# Redesigning a minibinder against a phage head-tail connector protein

The target was a phage head-tail connector protein from Salimicrobium.

Target sequence: MEEQELVGEVMKRMQSNTEKHRDYIQTMVPDFLEIAEQQTNNSFHATMPRSVIQFIAGAIDHKLTVTPGVKSRSMGDVSYSYQTEYPKSLNKLLRPYKRVKLHG

Starting binder sequence: QDYLRDFRINVNAARRVLAEYRTAISTGASTTTIRTLIRKLRIILDFFREMADDPDVPPSVRSTYREYIEEIKRALA

Predicted complex (target, then binder):
């Protein structure tokens, strides 16, 4: 699935005002896709399950709702890691696609 | 919905490493080879335990993971 097609499918499943936040959504879709691939040790390039699309949509919806009232922000390596935080309840959407990872 | 494909990949990984381990034991492979295979089997065991305990994983899939858990435990005994 091409990136613009994926962005469109994600926006269809979001609760937020997707037109207002279009640029943010486009930026965050590949980031949460990467998180989904890391969490599952899988690749969704050839096949994109609906549950993975729903995971990305739910994660971006969460990001759009949790930042009002933040009084200060700091930039740092740790802060970058937390930019892709999402509700752990979404992990059930990824669980069927987890693959065991062997080193060696 | 491709969860059956990923389940089969995981089961096939367990079968492959088990076969490699049994061959390594029977042919007297090097200590390094055997240690590497034991490490891989322990990784698989931990992963299969997590999947078998997950209520969001279908019961038949959980049951198959439990069968492989027992087979791996017997092989490492």
């Amino acid at each position: 699935m091409e990136e613009q097609e994926l962005v469109g499918e994600v926006m269809k499943r979001m609760q937020s005002n997707t037109e207002k936040h279009r640029d943010y959504i486009q930026t965050m879709v590949p980031d949460f896709l990467e998180i989904a691939e890391q969490q599952t040790n899988n690749s969704f390039h050839a096949t994109m399950p609906r549950s993975v699309i729903q995971f990305i949509a739910g994660a971006i919806d969460h990001k759009l709702t949790v930042t009002p009232g933040v009084k200060s922000r700091s930039m740092g390596d740790v802060s970058y890691s937390y930019q892709t935080e999402y509700p752990k309840s979404l992990n059930k959407l990824l669980r069927p696609y987890k693959r065991v990872k062997l080193h060696g | 919905q491709d969860y059956l494909r990923d389940f089969r990949i995981n089961v096939n990984a367990a079968r492959r490493v088990l076969a490699e381990y049994r061959t390594a034991i029977s042919t007297g492979a090097s200590t390094t080879t055997i240690r590497t295979l034991i490490r891989k089997l322990r990784i698989i065991l931990d992963f299969f335990r997590e999947m078998a305990d997950d209520p969001d994983v279908p019961p038949s899939v959980r049951s198959t993971y439990r069968e492989y858990i027992e087979e791996i435990k017997r092989a490492l005994a």

All structures and changes in binding described here were predicted, not measured.

## 1. V17L and E50Y

On this prediction, replacing V with L at binder position 17 and E with Y at position 50 would weaken binding relative to the starting design, the first baseline. V17 had only grazed target L102, and E50 target K98. The variant could not be placed reliably on the target, so contacts did not explain the loss.

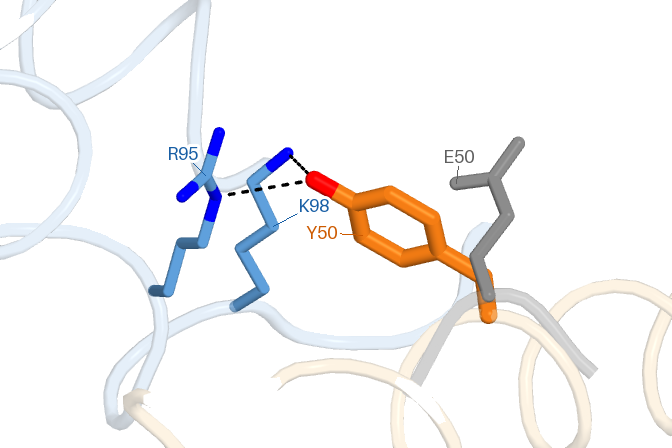
E to Y at position 50 beside target R95 and K98, with the old side chain gray, the new one orange and target residues blue. Each close-up shows one of several predicted models, with close polar atoms joined by dashes; a bond that most other predictions lack is treated as absent in the text.

## 2. N10V and D56Y

Between the baseline and a variant with N to V at position 10 and D to Y at position 56, the better predicted binder was the baseline, by far. N10 had hydrogen-bonded to the backbone of target K98 and V100, and D56 had formed a salt bridge with target R95. Valine's side chain cannot hydrogen-bond and tyrosine is uncharged, so either replacement may have hurt, though the variant's binding geometry was uncertain.

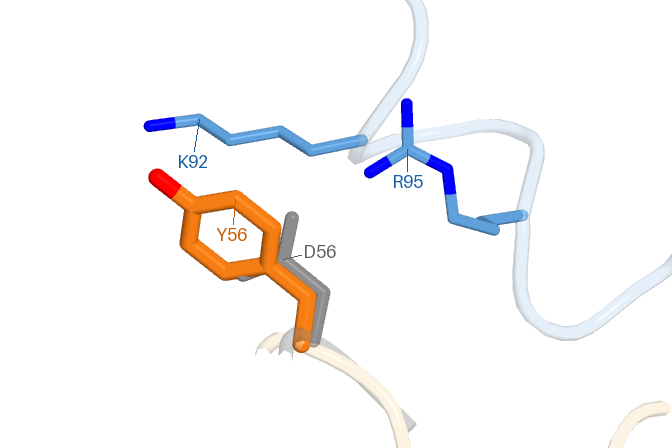
D to Y at position 56 near target K92 and R95, with the variant laid onto the earlier design's pose.

## 3. Q1Y and Y3V

With Q to Y at position 1 and Y to V at position 3, the binder was predicted to underperform the baseline. Q1 had made no lasting contact, while Y3, in the first helix, had rested against target P96. Aromatic rings pack well on proline, so losing the ring was a plausible cause, but no dependable model of the complex emerged.

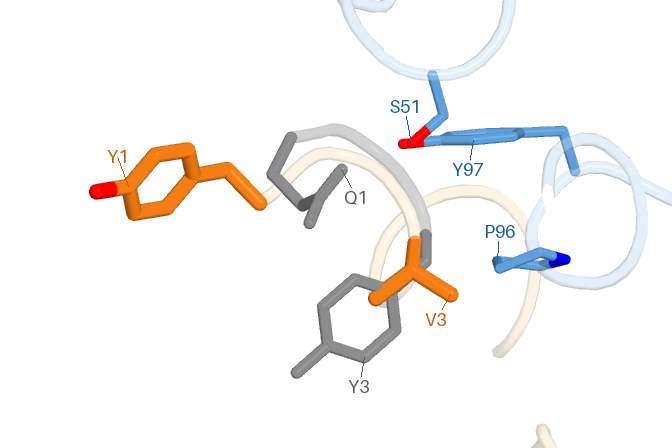
Y to V at position 3 and Q to Y at position 1, with target S51, P96 and Y97.

## 4. R5N and D6P

The computed outcome of R to N at position 5 and D to P at position 6 was no real change in binding, and the baseline stayed. D6 had hydrogen-bonded to target N42, packed against Y97 and R99, and formed a salt bridge with R99. P6 kept only the Y97 contact, and binder Y3 shifted from target P96 to T47. Removing R5's positive charge from beside target R99 may have offset the losses.

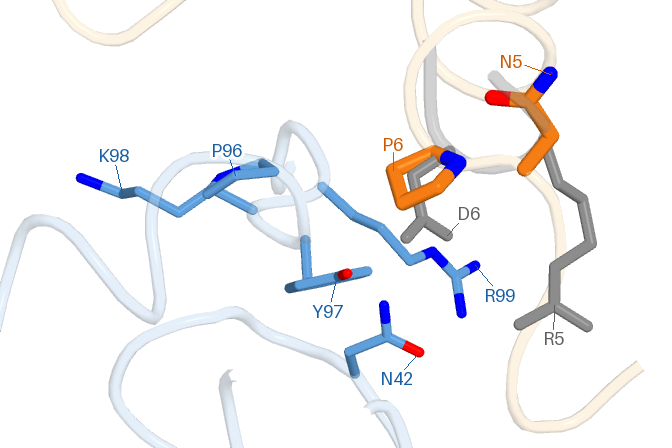
D to P at position 6 and R to N at position 5, with target N42, Y97 and R99.

## 5. I9D

I to D at position 9 left the binder neither tighter nor looser in the prediction, and was not kept. Both side chains lay against target R99, and aspartate added a salt bridge. The cost of drawing charged groups out of water may have cancelled that attraction.

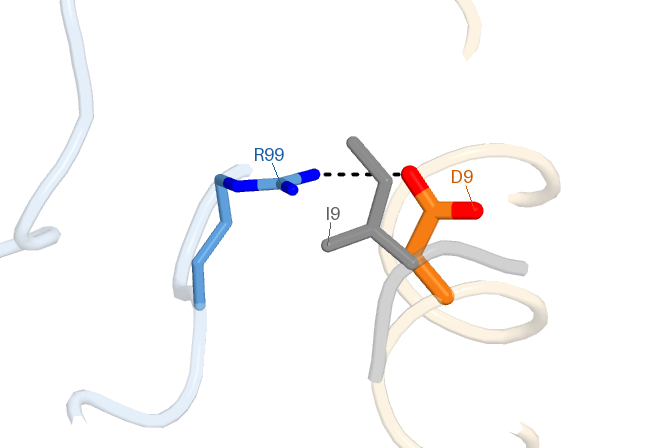
I to D at position 9 beside target R99.

## 6. I9F and T27R

As modelled, I to F at position 9 and T to R at position 27 would make binding much stronger, and this variant became the baseline. F9 packed against target R99 as isoleucine had, while neither residue at position 27 made steady contact. An aromatic face suits arginine's flat, charged end, making F9 the likelier contributor, although the replacements were not tested separately.

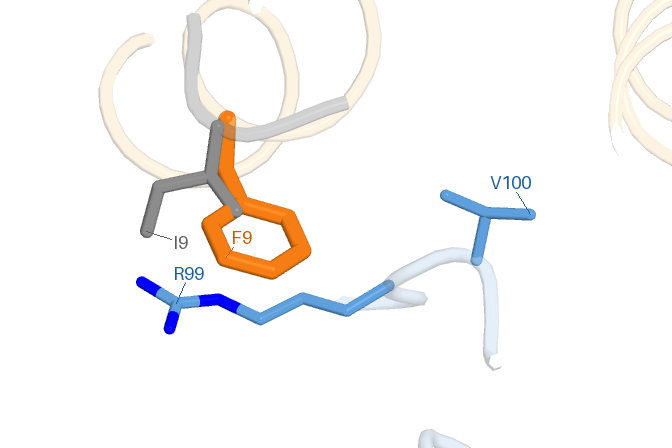
I to F at position 9 with target R99 and V100.

## 7. D6N and F47Y

Of the baseline and a variant with D to N at position 6 and F to Y at position 47, the baseline was expected to bind far better. N6 hydrogen-bonded to target R99 and the P96 backbone, but lost the salt bridge and the bond to N42. Y47, in the second helix, gained a hydrogen bond to the target's K98 backbone but no longer touched R99. The new bonds apparently could not repay what was lost.

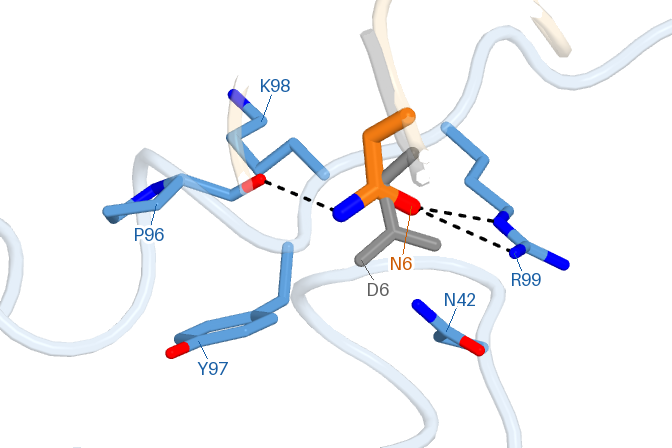
D to N at position 6 with target N42, P96, Y97 and R99.

## 8. D56A

With D to A at position 56, the binder outperformed the baseline in the prediction and took its place. By this stage, loop residue D56 had lain against target K92 without its earlier salt bridge to R95. Alanine touched both residues, suggesting that a small nonpolar group fitted their hydrocarbon stems. Binder R5 also no longer sat near the like charge of target R99.

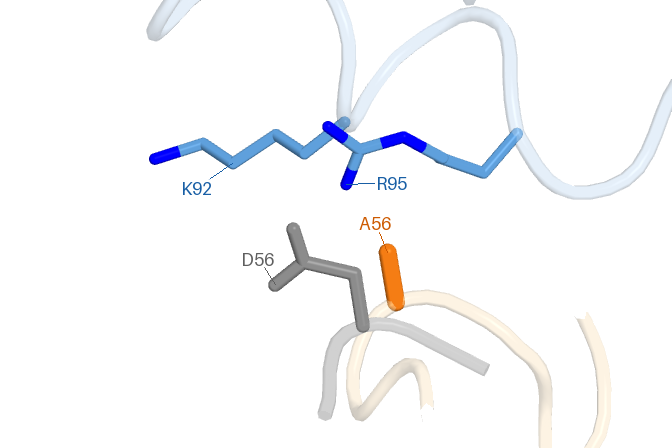
D to A at position 56 with target K92 and R95.

## 9. N10H and T36Q

The predicted result of N to H at position 10 and T to Q at position 36 was a large loss of binding. T36 had no stable target contact, whereas N10 had held the backbone of target K98 and V100. The bulkier histidine may have been unable to reproduce those hydrogen bonds, though the variant's placement was too uncertain to tell.

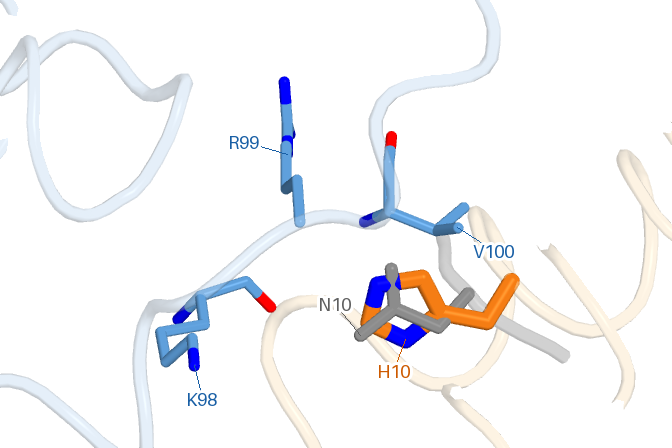
N to H at position 10 with target K98, R99 and V100.

## 10. D6P and F9Q

D to P at position 6 with F to Q at position 9 was expected to make a looser binder than the baseline. P6 again touched only target Y97. Q9 packed against and hydrogen-bonded to target R99, which binder N10 now also contacted. Since P6 had been tolerated in variant 4, the missing ring was a reasonable suspect, but that variant had also removed R5.

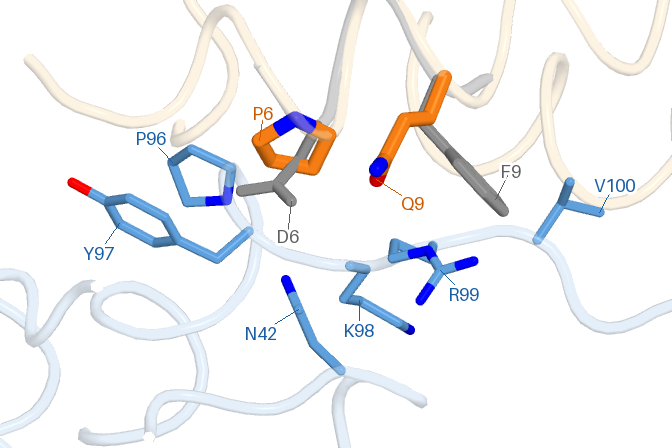
D to P at position 6 and F to Q at position 9, with target N42, Y97 and R99.

## 11. K40R and E50L

By this calculation, K to R at position 40 and E to L at position 50 would leave binding about the same, so neither was kept. K40 had brushed target L102, H103 and G104, and R40 brushed only L102. L50 lost a faint contact with target K98. Such marginal contacts probably contributed little.

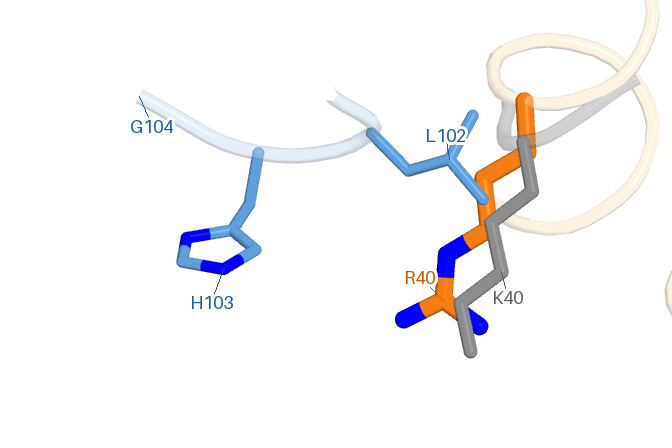
K to R at position 40 with target L102, H103 and G104.

## 12. R16K and F47L

When R to K at position 16 and F to L at position 47 were compared with the baseline, the better predicted binder was the baseline. K16 lost a glancing contact with target L102. L47 kept target K98 and V100 but, like Y47, missed R99, which may explain the decline. Binder A56 also lost target R95. New contacts from binder K40 to target L102, and from binder E50 and M51 to R95, did not compensate.

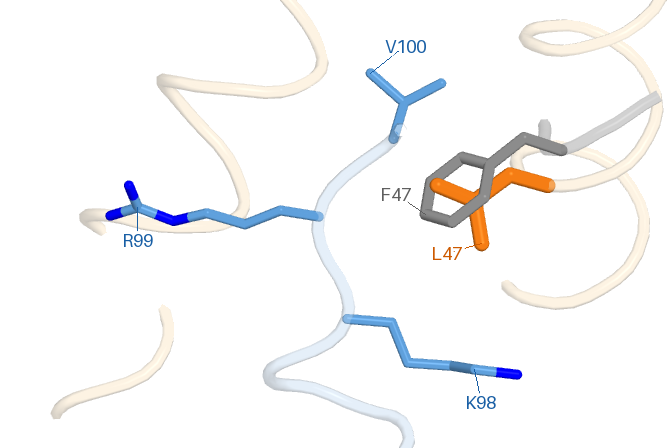
F to L at position 47 with target K98, R99 and V100.

## 13. D6E and K40T

Assessed with D to E at position 6 and K to T at position 40, the binder fell short of the baseline in predicted binding. E6 retained the hydrogen bond to target N42 and the packing on Y97 and R99, but lost the salt bridge, perhaps because its longer chain misplaced the charge. T40 rested on target L102, and binder R5 again approached target R99.

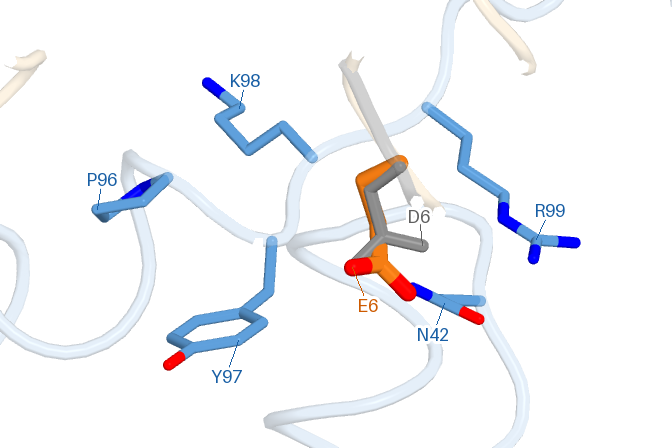
D to E at position 6 with target N42, Y97 and R99.

## 14. D6L and K40W

The modelled outcome of D to L at position 6 and K to W at position 40 was a steep drop in binding. L6 still lay against target Y97 and R99 but could form neither of aspartate's polar bonds, a likely cost. W40 packed against target L102, while binder D2 and A56 lost contact with target P49 and K92, respectively.

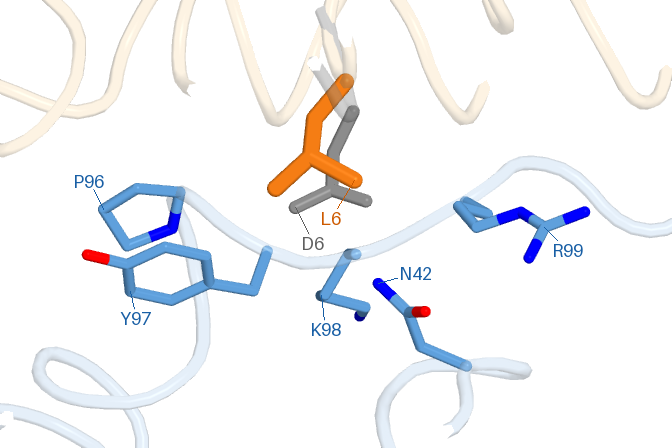
D to L at position 6 with target N42, Y97 and R99.

## 15. A56L

A to L at position 56 made the binder looser than the baseline in the prediction. Leucine kept target K92 but lost R95, and binder R5 sat near target R99 again. Both side chains are nonpolar, so size probably explained the preference for alanine.

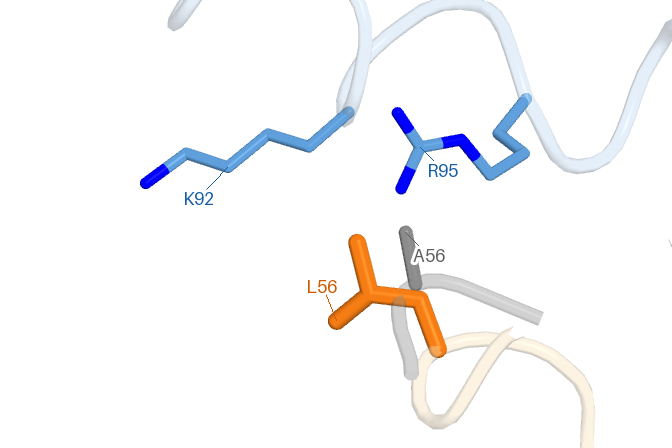
A to L at position 56 with target K92 and R95.

## 16. F9P and R16V

On this prediction, F to P at position 9 and R to V at position 16 would make binding much weaker. P9 still touched target R99, but proline lacks an aromatic face and may have distorted the first helix. V16 lost the slight contact with target L102, binder Y3 lost target Y97, and binder A56 lost target K92.

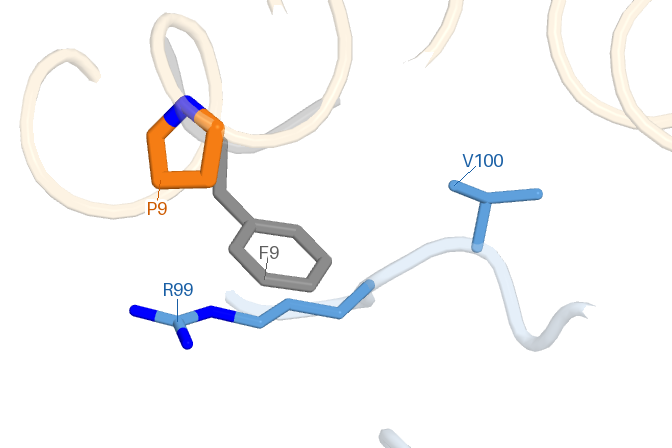
F to P at position 9 with target R99 and V100.

## 17. Y3W and M51Q

Between the baseline and a variant with Y to W at position 3 and M to Q at position 51, the better predicted binder was the variant, and both replacements were kept. W3 covered target P96 and Y97 as tyrosine had, with a broader ring system. M51 had only skimmed target R95 and K98, whereas Q51 hydrogen-bonded to the R95 backbone. Binder D2 also gained a hydrogen bond to target Y97, and binder P58 met target P96. Either replacement could have driven the gain.

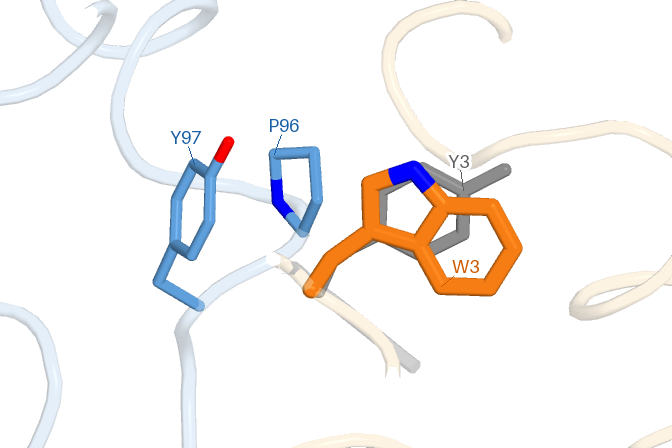
Y to W at position 3 with target P96 and Y97.

## The resulting design

Variant 17 was the best overall and was predicted to bind far better than the starting design. It carried six new residues: W3, F9, R27, Q51 and A56 were five of them only if counted with the parent's N10, which was in fact unchanged, so the true total was five.

Final binder sequence: QDWLRDFRFNVNAARRVLAEYRTAISRGASTTTIRTLIRKLRIILDFFREQADDPAVPPSVRSTYREYIEEIKRALA

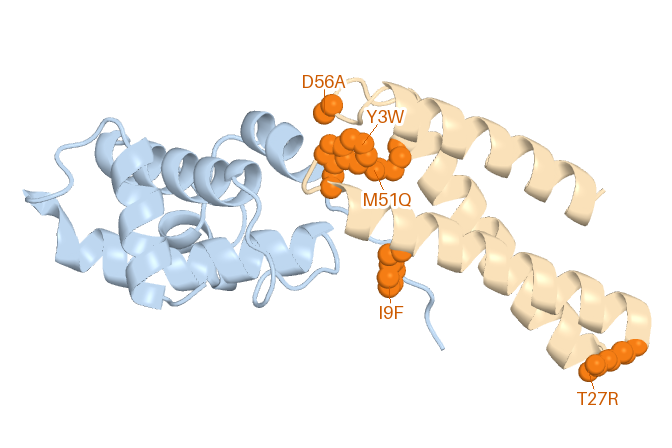
The final complex, with the target pale blue, the binder pale orange and side chains that differ from the start as orange spheres.

## What this target wants from a binder

The predictions favored a binder that gripped the target's C-terminal stretch, from R95 to H103. Around target R99, they favored aspartate at binder position 6, which also reached target N42, and phenylalanine at positions 9 and 47. Asparagine at position 10 bonded to the backbone on either side of R99, and isoleucines at 43 and 44, never varied, covered target L102.

Toward the other end of that stretch, the best design placed a large aromatic at position 3 against target P96 and Y97, glutamine at 51 on the R95 backbone, aspartate at 54 by the R95 charge, and a small alanine at 56 against K92 and R95. Only the alanine's benefit was isolated by a single replacement.

The predictions disfavored bulk at position 56 and variants that replaced N10 or F47, or removed the aromatic ring at 3 or 9. Variants replacing D6 also fared worse, except when R5 was removed too. Most of this evidence came from paired replacements, but it suggested preserving the fit around target R99 rather than assuming that an extra hydrogen bond or salt bridge would help.